# A nanobody against a Micromonospora tetratricopeptide repeat protein

The target was a tetratricopeptide repeat protein from Micromonospora, possibly a single domain of it.

Target sequence: MPLSASQLLTKALHLLDRGDIEGGETLLRQAAGSSAETADSVTAVTALCCLGELLVQQGRRTEAVETLRSCLAVPLPDDLAEVCAAERATARQHLADLA

Starting nanobody: QVQLQESGGGLVQAGGSLRLTCALSERASRRRVLGWFRQPPGKEREFVASLRGSVGITHYTDSVKGRFTISRDNAENTLYLQMNSLKTEDTAVYYCAATNSFISRSREAYDYWGQGTQVTVSS

The predicted pose of the binder on its target:
């Protein structure tokens, strides 16, 4: 059975915590793509925020800026705005730091 | 301010249960990741469990999987660690912690810490 966007995100974060940076990045990108296809806004925001942070850590500035902007562009219904507030604030802070 | 305060520790017999509580200030409750760490006697502080609030994703160190559960109550700004089937090796000072890092298992990633609560598991 193919993994859901949430399952992809869970596995990605696990790989990153174990130091598997390439595997983690691959699954973060898959989670972001899958969550966009299924309109899973919370998973999309979280995956894009984490991916953007990984890219910042690796010095991949242009990709980081694009990814963090995509995070902030994810449409969120009003009832989910608070759920993702910390991720969106983090994305804004990283973008400010990269400017 | 970002403040965290643990409670609920104590003395318990092996096989028993305890529930630890971490009172979170509003700023602590808004961190992306909340976690529990522990420091066994004579050892360094080690990861126990974490919770990423937006997605509810939890991680556990292998030695506690199936026995411990991290959870939170957003209305009460409270983080919990339910500890079941306790073993003598679970004896430690338990700390709650908070971070905005995407890495959740490293103690160096956490910015804010509580003062700790002692858990002693007797045989």
């Amino acid at each position: 059975m193919p993994l859901s966007a949430s399952q992809l995100l869970t596995k990605a974060l696990h790989l990153l915590d174990r130091g598997d940076i390439e595997g983690g990045e691959t699954l973060l990108r898959q989670a972001a793509g899958s969550s966009a296809e299924t309109a899973d806004s919370v998973t999309a925001v979280t995956a894009l925020c984490c991916l953007g942070e990984l890219l910042v850590q690796q010095g991949r500035r242009t990709e980081a800026v694009e990814t963090l902007r995509s995070c902030l562009a994810v449409p969120l219904p009003d009832d989910l705005a608070e759920v993702c507030a910390a991720e969106r604030a983090t994305a804004r802070q990283h973008l400010a730091d990269l400017a | 301010q970002v403040q965290l305060q643990e409670s609920g520790g104590g003395l318990v017999q092996a096989g028993g249960s305890l529930r630890l509580t971490c009172a979170l200030s509003e700023r602590a409750s808004r961190r992306r990741v909340l976690g529990w760490f522990r420091q066994p006697p004579g050892k360094e502080r080690e990861f126990v469990a974490s919770l990423r609030g937006s997605v509810g994703i939890t991680h556990y160190t292998d030695s506690v999987k199936g026995r411990f559960t991290i959870s939170r109550d957003n209305a009460e700004n409270t983080l919990y660690l339910q500890m079941n089937s306790l073993k003598t090796e679970d004896t430690a000072v338990y700390y709650c912690a908070a971070t905005n890092s995407f890495i959740s298992r490293s103690r160096e990633a956490y910015d804010y810490w509580g003062q700790g609560t002692q858990v002693t598991v007797s045989s």

All structures and binding outcomes here were computed, and none was measured. Residues are numbered sequentially along each chain, not by an antibody scheme.

The starting design laid all three CDRs across a helical face. In CDR1, R32 formed salt bridges with target E53 and E87. In CDR2, S54 hydrogen-bonded to target T46 and E87, while V55 and I57 covered a patch around target L9. CDR3 set F102 against target L16, C50, E53, L54 and Q57, with S104 and R105 at target D17. Each mutant was made from, and compared with, the best design so far, called the working design.

## 1. G53W, I103F and S106R

G53 in CDR2 and S106 in CDR3 had no steady contacts, and I103 only grazed target D17. Together the mutations gave a predicted gain, and this became the working design. W53 packed on target V83, F103 covered L16 and D17, and R106 brushed D17 and G19. Larger side chains probably filled unused space, though none can be credited alone.

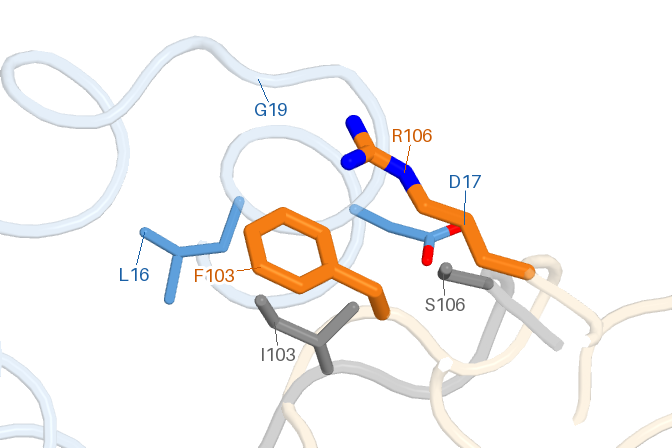
I103F and S106R near target L16, D17 and G19, with old side chains gray, new ones orange and target residues blue. Throughout, dashed lines are the polar contacts of just the one model drawn; the discussion ignores those that don't recur across predictions.

## 2. I57W, H59R and F102I

In CDR2, I57 lay on target L9 and T10 and H59 on H14, while F102 occupied its patch around C50. The mutant scored far below the working design. R59 hydrogen-bonded to target H14, but W57 exchanged L9 for L13, and I102 lost L16 and E53. Either change in packing could have been costly.

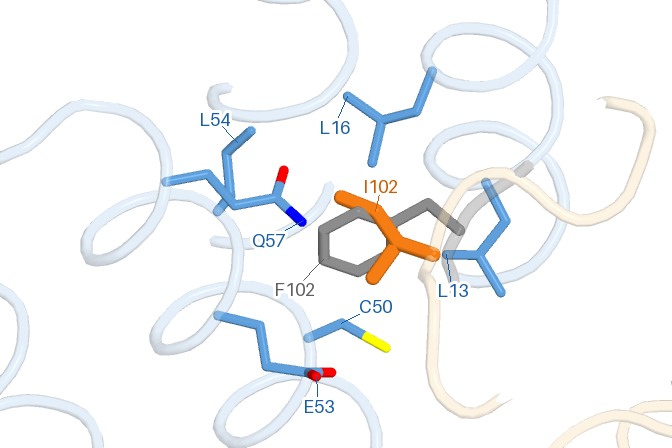
F102I beside target L16, C50, E53 and L54.

## 3. W53T, F102P and S104A

W53 rested on target V83, F102 spanned L16 to L54, and S104 made a backbone hydrogen bond to D17. Predicted binding was much weaker. T53 and A104 had no steady contacts, and P102 kept only target E53. Proline lacks the reach of an aromatic ring and constrains the backbone, but the other mutations may have contributed.

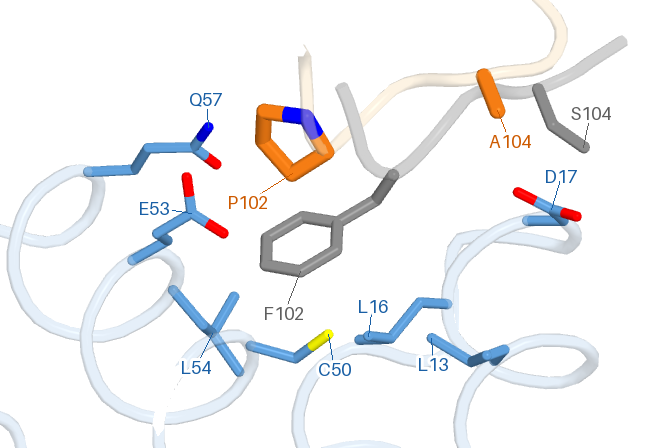
F102P and S104A near target L16, D17, C50 and E53.

## 4. R30N

R30 in CDR1 made only glancing contact with target A86. The mutant came out ahead in the prediction and was carried forward. N30 touched just as little, but its neighbors engaged target E82: R27 through a salt bridge and S29 through a hydrogen bond to the backbone. The benefit was probably indirect, a resettling of the loop that outweighed losses such as W53's packing on target V83.

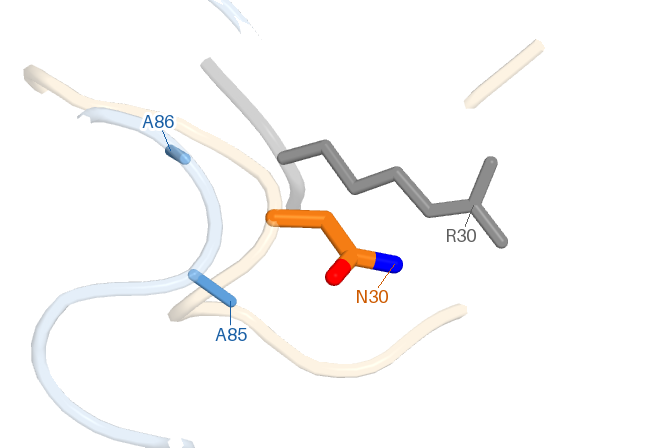
R30N beside target A85 and A86.

## 5. F102R and R105D

F102 sat on its largely hydrophobic patch, and R105 lay against target D17. The predicted loss was large, and the mutant could not be placed reliably on the target. Both changes looked chemically unfavorable, with a charge brought to the target's leucines and an acid placed beside its aspartate.

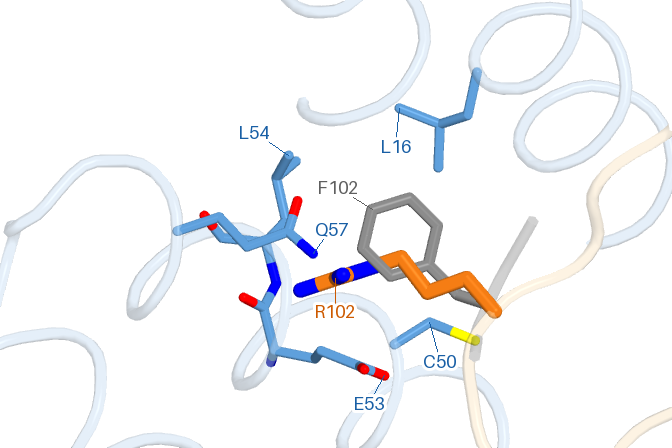
F102R laid onto the earlier design's pose, with target L16, C50, E53 and L54.

## 6. S54T

S54 hydrogen-bonded to target T46 and E87 and packed on V83. With one added methyl group, predicted affinity was far lower. T54 kept the bond to target E87 but traded T46 for the backbone of V83, and binder S104 lost its backbone bond to D17. The site appeared too tight for a branched side chain.

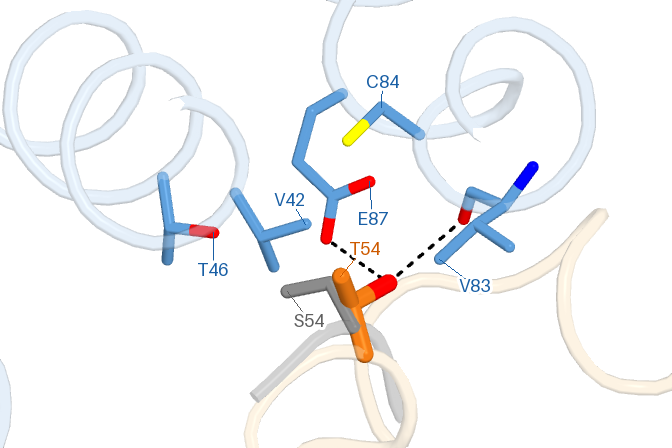
S54T among target T46, V83 and E87.

## 7. R31P, R52Y and S101L

R31 in CDR1 skimmed target A86, R52 in CDR2 packed on L13, and S101 in CDR3 skimmed E53. This combination fell far behind in the prediction. P31 and Y52 kept similar contacts and L101 made no steady ones, but R27 and S29 lost their bonds to target E82. Proline may have reshaped CDR1, although its effect was not isolated.

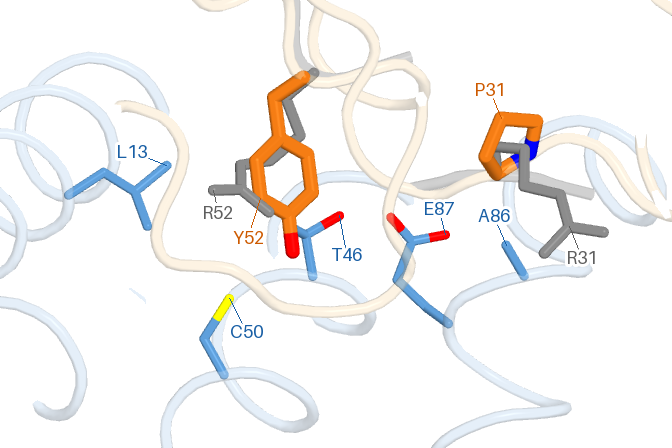
R52Y and R31P near target L13, A86 and E87.

## 8. S29A and S54G

S29 bonded to the target backbone at E82 and A86, and S54 to T46 and E87. The mutant scored below the working design. A29 lost steady contact, G54 only brushed target V42 and V83, and binder R27 let go of E82. Both serines plausibly helped to position their loops.

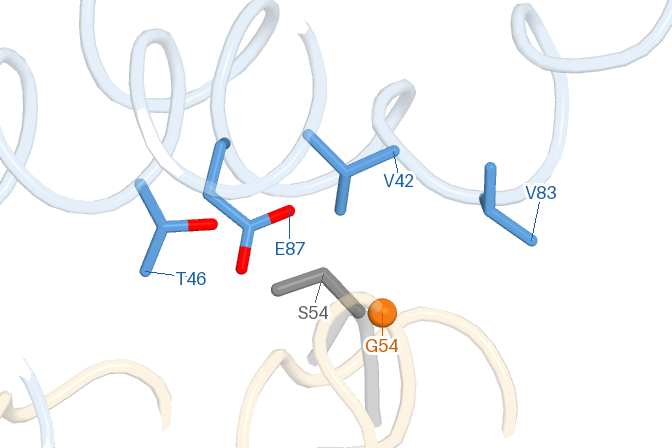
S54G beside target V42, T46, V83 and E87.

## 9. R32S

R32 formed a salt bridge with target E53 and lay along A86, E87 and T90. Shortening it brought a large predicted loss. S32 scarcely reached target A86 and E87, and the salt bridge was gone. This acidic stretch seemed to need arginine's length as well as its charge.

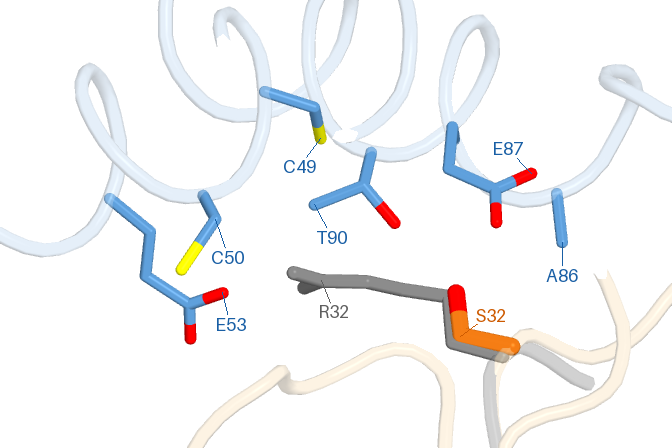
R32S near target E53, A86, E87 and T90.

## 10. I57L and N100F

I57 packed on target L9 and T10, while N100 in CDR3 lightly touched E53, A86 and T90. Predicted binding was far weaker, and no dependable pose emerged. Leucine's different branching or phenylalanine's bulk could have been responsible, but there were no contacts to settle it.

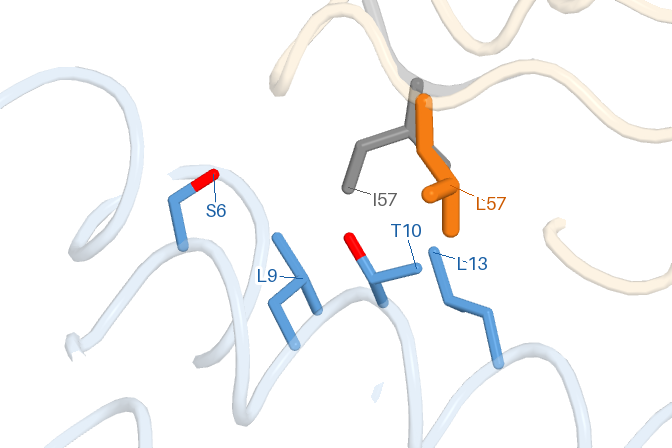
I57L laid onto the earlier design's pose, with target L9, T10 and L13.

## 11. R27N

R27 in CDR1 packed against target E82 and paired with its charge. The mutant came out far behind in the prediction. N27, shorter and neutral, made no steady contact, and binder S29 lost its bonds to target E82 and A86. The salt bridge probably tethered this whole segment.

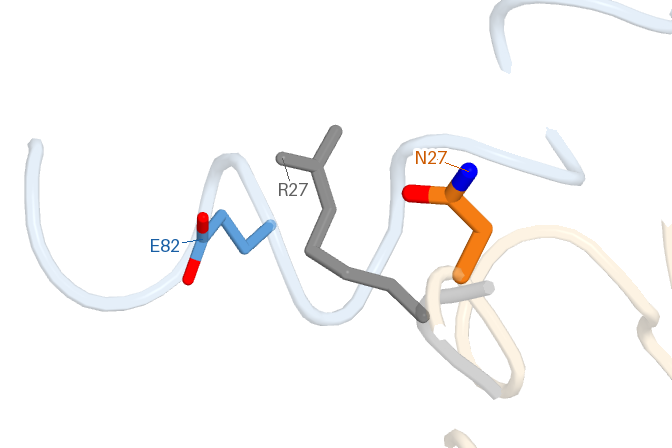
R27N beside target E82.

## 12. F102P, F103I and R106S

F102 covered the patch around target C50, F103 rested on L16, and R106 brushed L16, D17 and G19. Predicted affinity was much lower. P102 again touched only target E53, I103 made marginal contact, and S106 had no steady partner. Removing both rings probably stripped CDR3 of most of its packing.

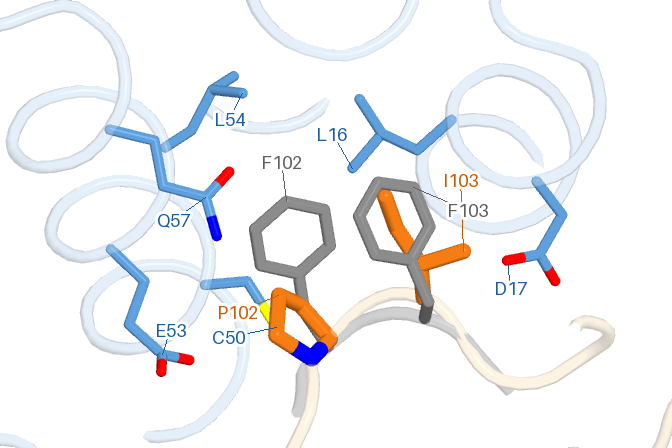
F102P and F103I near target L16, D17, C50 and E53.

## 13. N100F and F102M

N100 lay loosely by target E53, A86 and T90, and F102 reached from L16 to Q57. The pair scored far below the working design. F100 added no firm contact, and M102 kept target C50, E53 and L54 but missed L16 and Q57. Flexible methionine may have been a poor substitute for a flat ring, although N100F had also featured in an earlier large predicted loss.

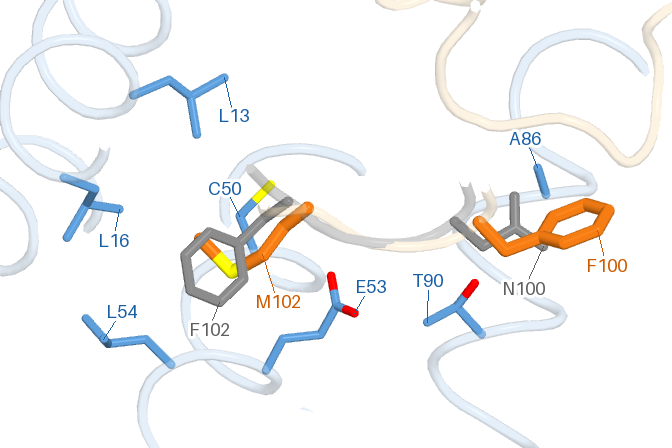
F102M and N100F near target L16, C50, E53 and T90.

## 14. F102Y and F103Y

F102 packed on target L16, C50, E53, L54 and Q57, and F103 on L16. The result was a predicted gain, and the mutant became the working design. Y102 kept all that packing and added hydrogen bonds to target Q57 and, through a backbone group, with E53. Y103 covered target L16 and D17, and binder R106 bonded to the D17 backbone. Tyrosine likely suited a greasy patch with a polar rim, though the two mutations were not separated.

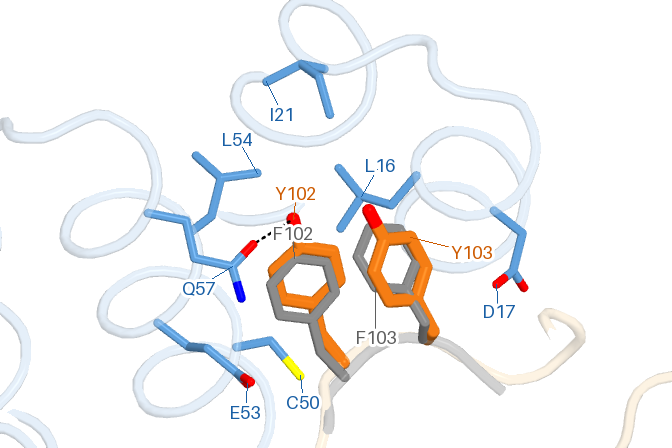
F102Y and F103Y among target L16, D17, E53 and Q57.

## 15. Y103L

Y103 lay over target L16 and D17. With leucine, predicted binding was weaker. L103 still packed on both, but binder Y102 lost its hydrogen bond to target Q57, and R106 its bond to D17. The ring may therefore have helped to align its neighbors.

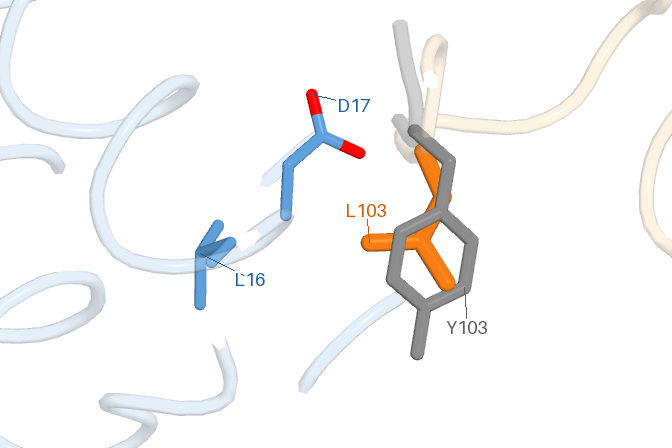
Y103L against target L16 and D17.

## 16. I57R

I57 still sat on target L9 and T10. Arginine produced a large predicted loss and left the binding pose uncertain. A long, charged side chain presumably fitted poorly there. Given the earlier mutants carrying tryptophan and leucine, shape may have mattered as well as hydrophobicity.

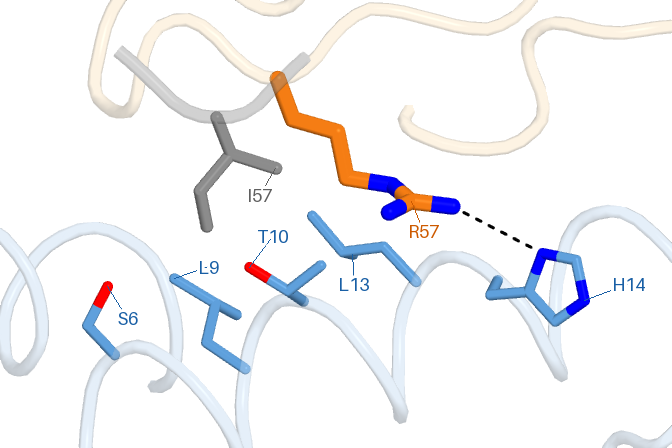
I57R laid onto the earlier design's pose, with target L9, T10 and L13.

## 17. Y103V

The ring of Y103 covered target L16 and D17. Valine put the mutant far behind in the prediction. V103 only grazed target D17, and binder R105 and R106 lost their backbone-mediated bonds to it. Valine was probably too short to reach L16, which leucine had still managed.

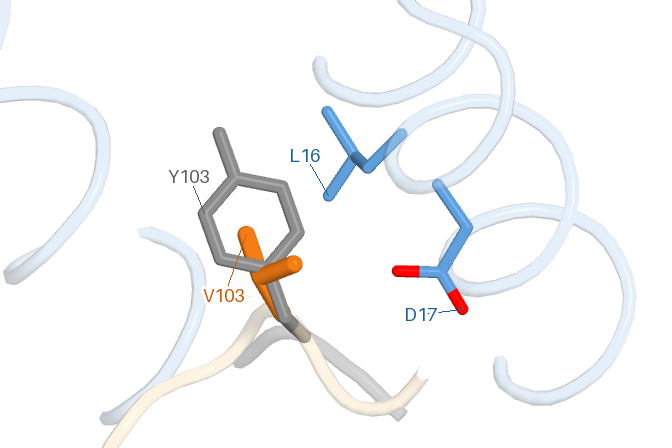
Y103V beside target L16 and D17.

## 18. R105K

R105 in CDR3 packed on target D17 and made a backbone hydrogen bond with it. Predicted affinity was essentially unchanged, so arginine stayed. K105 kept both interactions and added a hydrogen bond to target H14, without evident benefit. Either long, basic side chain seemed adequate.

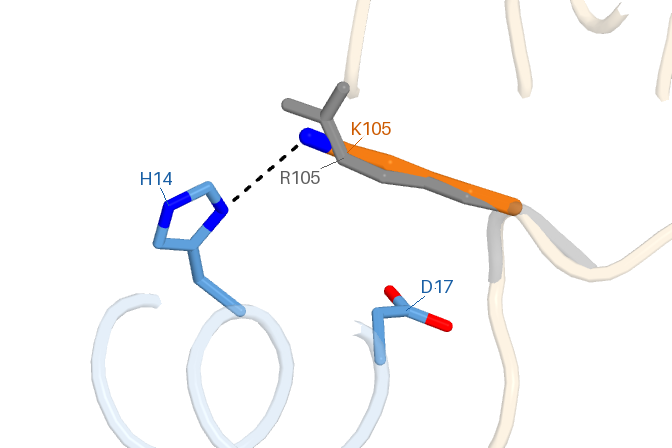
R105K near target H14 and D17.

## The final design and what the target wants

Mutant 14 was the best overall, with a confidently modelled interface and predicted binding far stronger than at the start. It carried R30N, G53W, F102Y, I103Y and S106R.

Final nanobody: QVQLQESGGGLVQAGGSLRLTCALSERASNRRVLGWFRQPPGKEREFVASLRWSVGITHYTDSVKGRFTISRDNAENTLYLQMNSLKTEDTAVYYCAATNSYYSRRREAYDYWGQGTQVTVSS

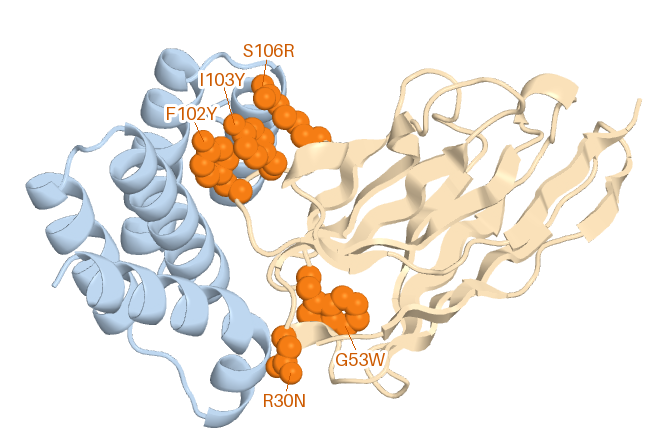
The final complex, with the target pale blue, the binder pale orange and side chains that differ from the start as orange spheres.

The predictions favored aromatic residues at binder positions 102 and 103, with paired tyrosines doing best across target L16, C50, L54 and their polar rim. Binder residues 104 to 106 gathered around target D17, and position 105 accepted arginine or lysine.

In CDR1, they favored arginines at 27 and 32, paired with target E82 and E53. S29 bonded alongside, and asparagine was preferred to arginine at 30. In CDR2, they favored a small serine at 54, between target T46 and E87, and isoleucine at 57 on L9 and T10.

The changes to avoid, on these predictions, were shortening either anchoring arginine, adding a branch at 54, putting a charge at 57 and replacing the ring at 103 with an aliphatic side chain. Every mutant lacking an aromatic residue at 102 or carrying phenylalanine at 100 also scored far lower, though always in company with other mutations.